Mutations in a minibinder against a Leptospira oxidoreductase

The target was a Leptospira oxidoreductase of the short chain dehydrogenase/reductase family.

Target sequence: MKTNSEPNNLLAIVTGSSKGIGKAISEFLISEGYRVIGISRTKPKSTLLENSPLYRHVVLDLSDTKEIRLRLSNILKEEPPLKILVNNAGFGNFSPHEEIPFEELEKMLTVNFVSPILITKLFLRDLKKMEVGSFKFTRSRH

Starting binder: SLEEAKEELREAAREKREAARELAKRLEERGLDPAREVVERFIERAEEYENFDFDALKSPKNKLRIIDLFKSLFEEAEKLLAELEEL

Here is the predicted structure of the unmutated complex.
């Protein structure tokens, strides 16, 4: 993107933001003027995101549902109203022909199966408490 | 027994998938698209696990452990989906 939009004082949250589609969505939203909180185990390798005052990264293991509950209640402090939630996090397809350690399988299934529901619930609950502005939906990857 | 555990999982997955379809319709009527989208993601995963070929797994101990894990995750997800609707 060659042009930058004026900051729009709206918040987007992107899970699985360190690479691939989640990173690309984060970069696009920054270029459109959104404040973006990226949530993943590692920081993205992106000059655009690293240098943007609109981007904030939260290092969080999304297989740890207790940590999700503890951290997400504080993430929205001092942020503008949440407008977009992108549930992009997920990894691996479990094939019965592949061997993976049971502990890694449990993490993969938690991230792919449980954690998106938990994250969505927690953010919607907090939005209801704030009673702020309209809530827009996205059809991007979840 | 292993076959009994597999059948219980299939029935649970089918039942929860159907309940989730009805929930998705109610969430759509309320305009709660982020909630609806995550319910639809749950439906896709439940279908994958309903059709999972446990006989292709190499270890007998892993078969029962994985079935129990799927059942536990379905129960946890169902509870969270119910809480989601209450919002």
């Amino acid at each position: 993107m060659k042009t930058n939009s004026e900051p729009n004082n709206l918040l987007a949250i992107v899970t699985g933001s360190s690479k691939g589609i989640g990173k690309a969505i984060s970069e696009f939203l920054i270029s459109e003027g959104y404040r973006v909180i990226g949530i993943s185990r590692t920081k993205p390798k992106s000059t655009l995101l690293e240098n943007s005052p609109l981007y904030r990264h939260v290092v969080l293991d999304l297989s740890d549902t207790k940590e999700i509950r503890l951290r997400l209640s504080n993430i929205l402090k001092e942020e503008p109203p949440l407008k977009i939630l992108v549930n992009n996090a997920g990894f691996g397809n479990f094939s019965p022909h592949e061997e993976i350690p049971f502990e890694e399988l449990e993490k993969m299934l938690t991230v792919n199966f449980v954690s998106p529901i938990l994250i969505t619930k927690l953010f919607l609950r907090d939005l209801k408490k704030m009673e702020v502005g309209s809530f827009k939906f996205t059809r991007s990857r979840h | 027994s292993l076959e009994e555990a597999k059948e219980e999982l299939r029935e649970a997955a089918r039942e929860k998938r159907e309940a989730a379809r009805e929930l998705a319709k109610r969430l759509e009527e309320r305009g709660l698209d982020p909630a609806r989208e995550v319910v639809e993601r749950f439906i896709e995963r439940a279908e994958e696990y309903e059709n999972f070929d446990f006989d292709a797994l190499k270890s007998p101990k892993n078969k029962l452990r994985i079935i129990d894990l799927f059942k536990s995750l379905f129960e946890e997800a169902e509870k969270l989906l119910a809480e989601l609707e209450e919002l």

All structures and binding outcomes here came from prediction, and none was measured.

Swapped into the starting binder, R41→F and L57→I impaired predicted binding. In the second helix, R41 had hydrogen-bonded to the backbone of target N87 and touched target P116. Phenylalanine gave up that bond but added target F113, I117, F137 and R139. In the following loop, isoleucine only grazed target P96, where leucine had rested. The looser loop may have outweighed the ring's gains, and the starting binder remained the parent.

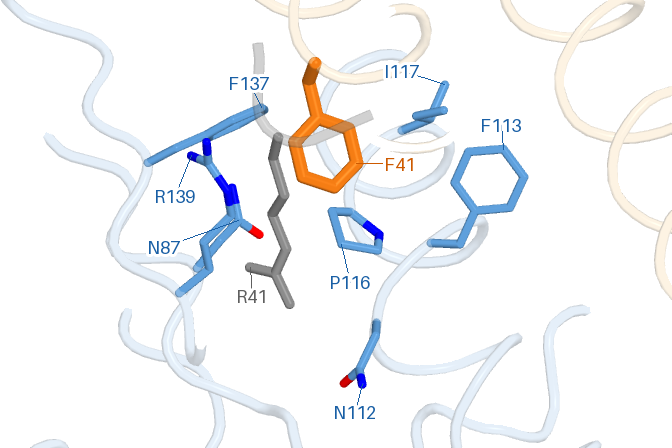
R41→F near target N87, F113, P116 and F137, with the old side chain gray, the new one orange and target residues blue. Only one of the repeated predictions is pictured each time, with dashes for its possible hydrogen bonds; some don't hold up in repeat predictions, and the text doesn't count them.

A mutant carrying R41→F and I66→Y outperformed the parent in predicted binding. F41 again lay against target F113, P116, I117 and F137. In the third helix, Y66 kept isoleucine's contacts with target F102 and L105, lost F94, and hydrogen-bonded to the backbone of target I100. Tyrosine probably suited this spot by pairing a hydrophobic ring with a hydroxyl, though its contribution was not isolated. This mutant became the parent.

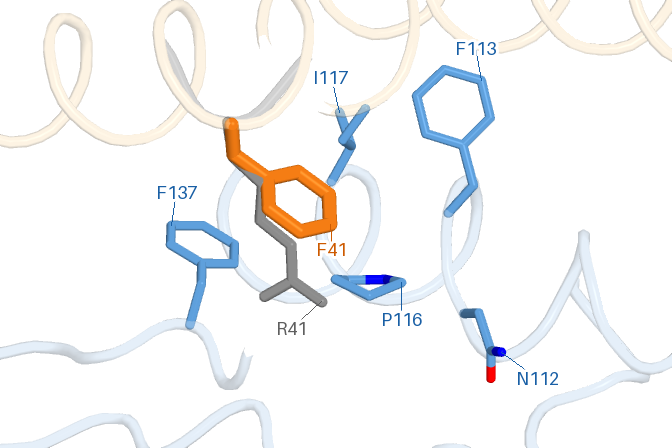
R41→F near target F113, P116, I117 and F137, with the old binder laid onto the new pose.

With Y49→E and L87→F, the modelled complex was far less stable. Y49, in the second helix, had covered target F94, L109 and F113, whereas glutamate hardly reached L109. At the binder's C-terminus, F87 kept target L124 and R125 and added K128. Replacing an aromatic ring with a charge beside a hydrophobic patch seemed the likelier problem. Neither mutation was kept.

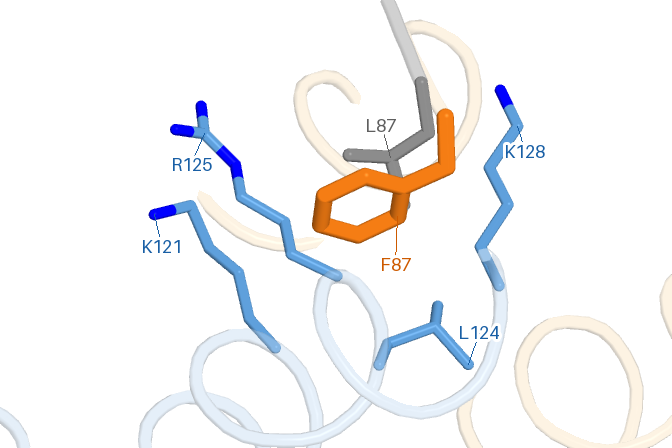
L87→F near target L124, R125 and K128, with the old binder laid onto the new pose.

The pair F41→M and A77→W sharply weakened predicted binding. Of phenylalanine's partners, methionine retained only target P116. In the third helix, W77 extended alanine's contact with target F113 to V114 and I117, but binder F42 and F74 both lost F113. The bulky indole may have crowded out its neighbors. The parent stayed.

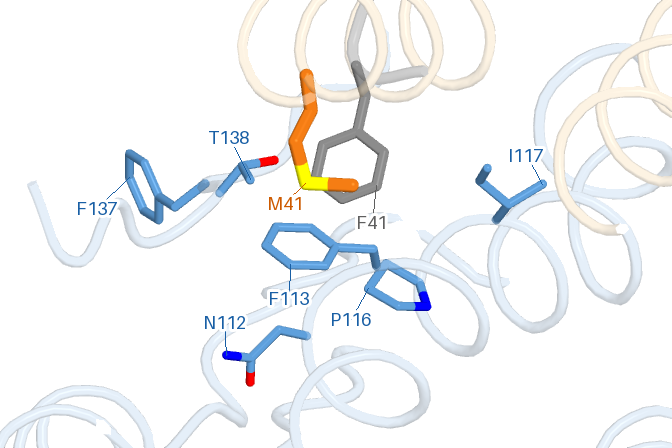
F41→M near target F113, P116, I117 and F137.

Introduced together, F41→L and R45→H boosted predicted binding. Leucine held target P116 and F137 and picked up R139, while giving up F113 and I117. One helical turn along, histidine kept arginine's contact with target F113 and added N112. The two more compact side chains may have fitted better side by side, and both went into the new parent.

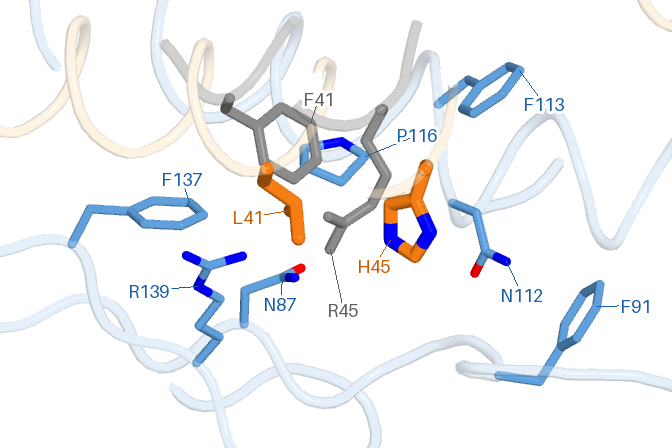
F41→L and R45→H near target N112, F113, P116, F137 and R139.

The mutant with A35→L and E44→W roughly matched the parent in predicted binding. Early in the second helix, leucine reached target L124 and L127, where alanine had only brushed T120 and L124. Tryptophan traded E44's salt bridge with target R139 for contact with R141. Gain and loss may have cancelled, and neither mutation was kept.

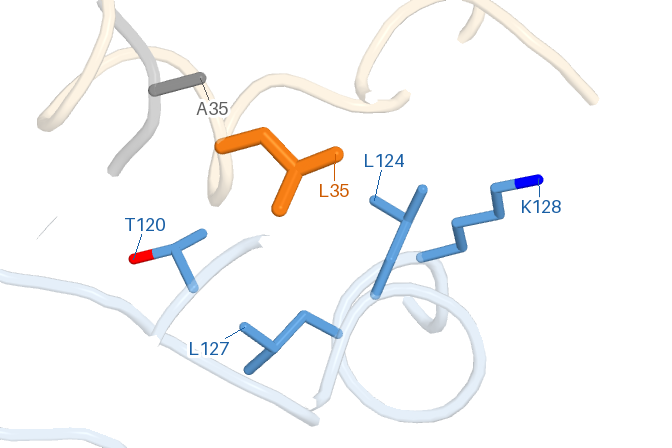
A35→L near target T120, L124 and L127.

Once the binder acquired K58→Q and L69→A, the complex was predicted to be much less stable. Loop residue 58 kept its hydrogen bond to target E99, as expected for a bond made by the binder's backbone. L69, in the third helix, had spanned target F102, L105, E106 and L109, but alanine reached only F102. That lost packing was the more plausible cause, and the parent was retained.

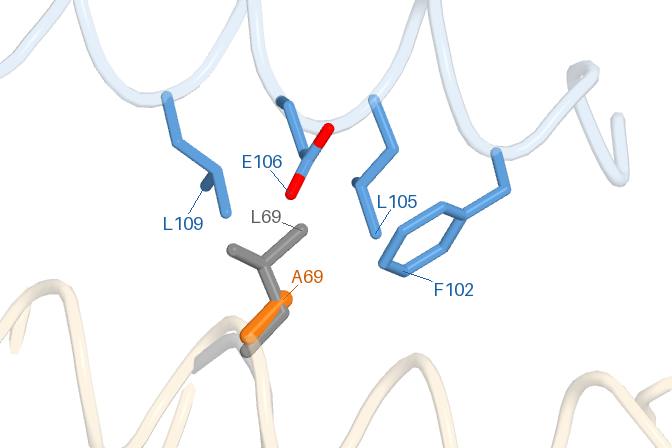
L69→A near target F102, L105, E106 and L109.

Combining L69→M with A77→S impaired predicted binding. Methionine preserved most of leucine's contacts but missed target L109, while serine only skimmed target F113, V114 and I117. Both replacements at 69 had now lost L109, suggesting that leucine's shape mattered. A hydroxyl at 77 may also have been unwelcome on so nonpolar a surface. Both mutations were dropped.

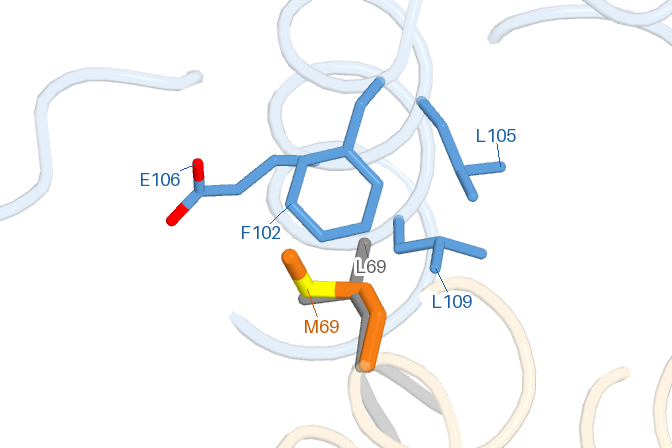
L69→M near target F102, L105, E106 and L109.

Placed in the parent, P34→Y and Y66→M reduced predicted binding. Near the start of the second helix, tyrosine touched target L127 in place of proline's L124 and F135. M66 kept target F102 and L105 and gained P96, but lost the hydrogen bond to I100. The binder also shifted on the target, making blame hard to assign. The parent was unchanged.

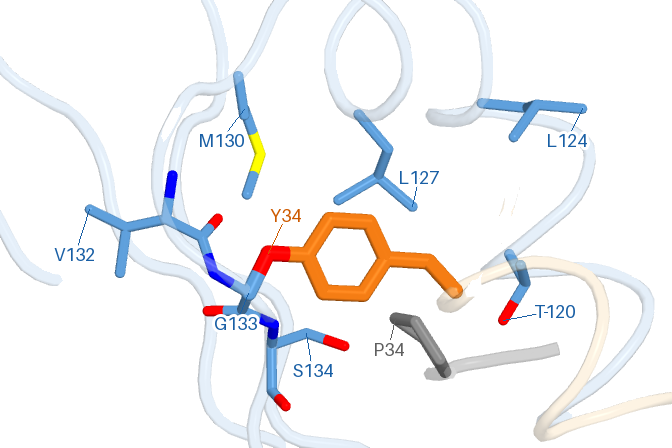
P34→Y near target T120, L124 and L127.

A mutant bearing L41→R and L87→V underperformed the parent in predicted binding. Arginine hydrogen-bonded to the backbone of target N87, A89 and N112 and kept P116, but lost F137 and R139. The shorter valine at the C-terminus lost target K121. The new bonds may not have repaid the lost packing and the cost of taking a charge out of water. Neither mutation was carried forward.

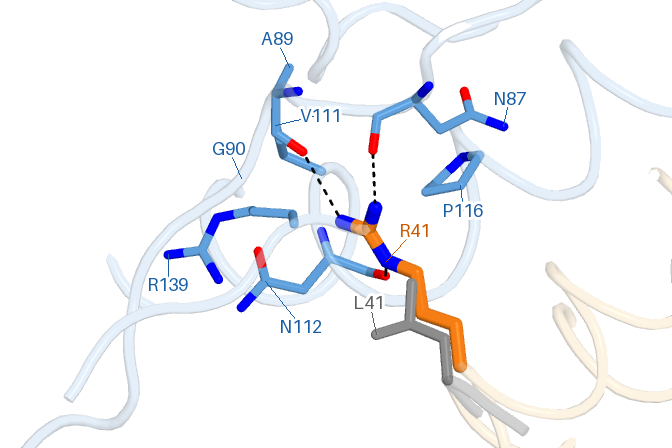
L41→R near target N87, A89, N112 and P116.

With E44→S and F52→I in place, the modelled complex was less stable. Serine lost the salt bridge to target R139 and found no lasting partner. In the loop, I52 touched target F94 and P96 just as phenylalanine had. The missing charge pair could have mattered, as could the loss of a flat ring against those cyclic side chains. The parent stood.

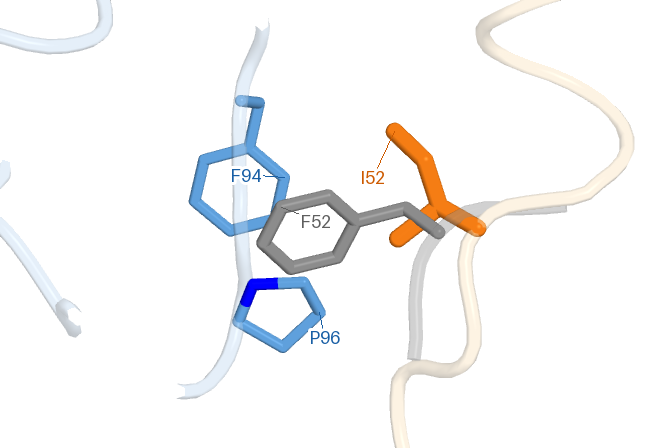
F52→I near target F94 and P96.

The combination of H45→S and A77→V greatly impaired predicted binding. Serine still touched target F113 but lost N112, and valine met target I117 instead of F113. Every replacement for A77 had come in a weaker mutant, hinting that alanine fitted a tight space, although each had a second mutation alongside it. This pair was discarded.

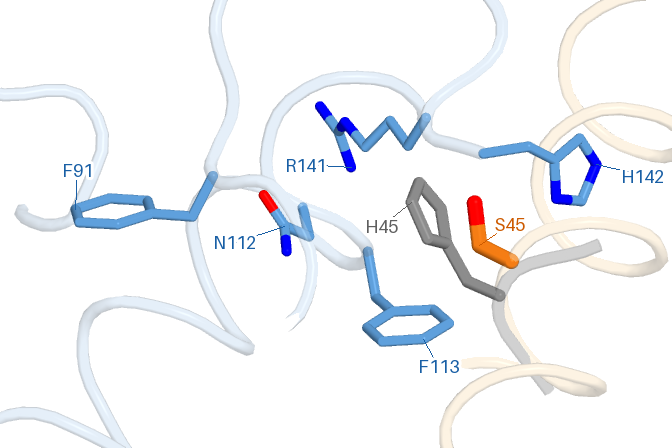
H45→S near target F91, N112 and F113.

Added to the parent, F74→L and L87→I strengthened predicted binding. In the third helix, L74 touched target F113 as phenylalanine had. I87 kept target L124, R125 and the backbone hydrogen bond to K128, but lost K121. Elsewhere, binder L41 gained target F113 and binder H45 lost target N112. The contacts offered no clear explanation, though a smaller residue at 74 may have eased crowding around F113. This mutant became the parent.

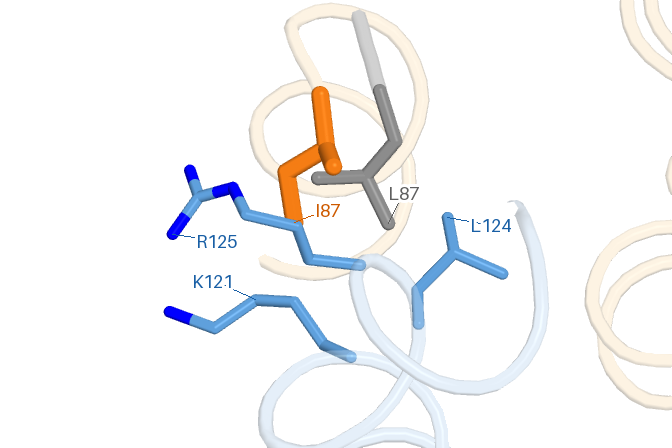
L87→I near target K121, L124 and R125.

The mutant carrying D53→E and L84→F was about level with the parent in predicted binding. The longer loop glutamate kept target P96 and added a hydrogen bond to H97. Late in the third helix, phenylalanine added target I117 and T120 to leucine's K121 and L124. The extra contacts brought no evident benefit, so neither mutation was kept.

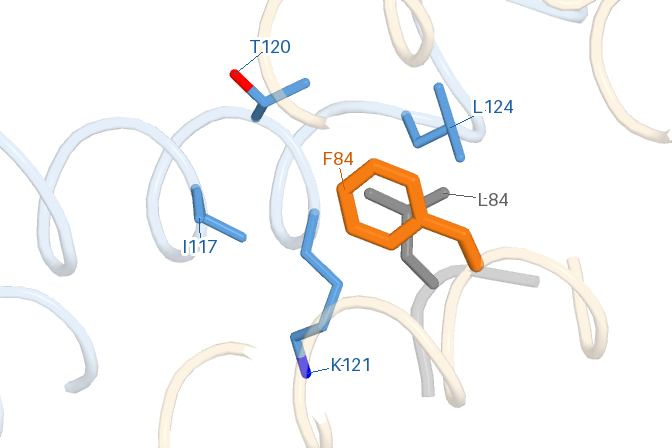
L84→F near target I117, T120, K121 and L124.

After R65→K and E83→T, both in the third helix, the complex was predicted to be about as stable as before. Lysine lay against target F102 as arginine had. Threonine still touched target K121 but could not form glutamate's salt bridge, suggesting that this charge pair contributed little. The parent stayed.

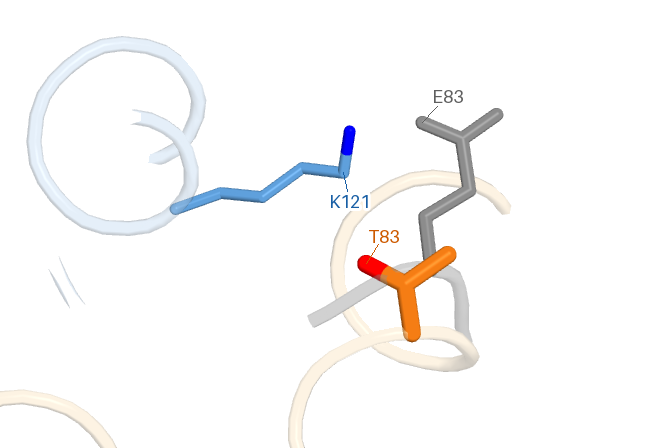
E83→T near target K121.

Pairing E76→I with I87→Q hardly moved predicted binding. In the third helix, isoleucine made only glancing contact with target V114, which glutamate had rested against. Glutamine kept target L124 and lost R125, exchanging the bond to K128 for one to the backbone of K121. The binder's terminus apparently tolerated a polar residue. Neither mutation was adopted.

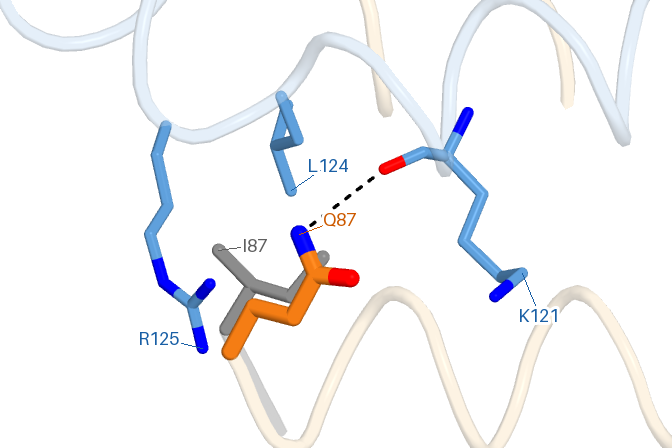
I87→Q near target K121, L124 and R125.

The best design overall was the last parent, which differed from the start by R41→L, R45→H, I66→Y, F74→L and L87→I. It had a confidently modelled interface and was predicted to bind far better than the starting binder.

Final binder: SLEEAKEELREAAREKREAARELAKRLEERGLDPAREVVELFIEHAEEYENFDFDALKSPKNKLRYIDLFKSLLEEAEKLLAELEEI

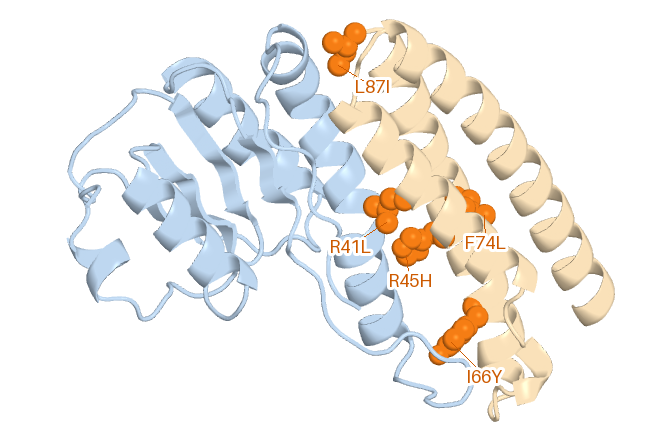
The whole final complex, with the target pale blue, the binder pale orange and side chains that differ from the start shown as orange spheres.

Overall, the predictions favored well-fitted hydrophobic coverage of the target helix running from F102 through L109 and F113 to I117, together with the neighboring F94 and P96. Because mutations came in pairs, each positional preference remained an inference. Around target F113, the favored binder residues were leucine at 41 and 74, compact histidine at 45, aromatic tyrosine at 49 and small alanine at 77. Toward target F102, they were leucine at 69 and tyrosine at 66, whose hydroxyl reached the target backbone. An aromatic residue at binder 52 and a glutamate at 44, facing target R139, also looked worth keeping.

The predictions argued against a charge at binder 41 or 49, a shortened side chain at 45 or 69, and anything larger than alanine at 77. Binder positions 53, 65, 76, 83 and 84 seemed more forgiving, and 87 accepted glutamine as well as isoleucine. Extra bulk or hydrogen bonds did not reliably help, and the models appeared to favor a close fit around target F113 over simply touching more of the target.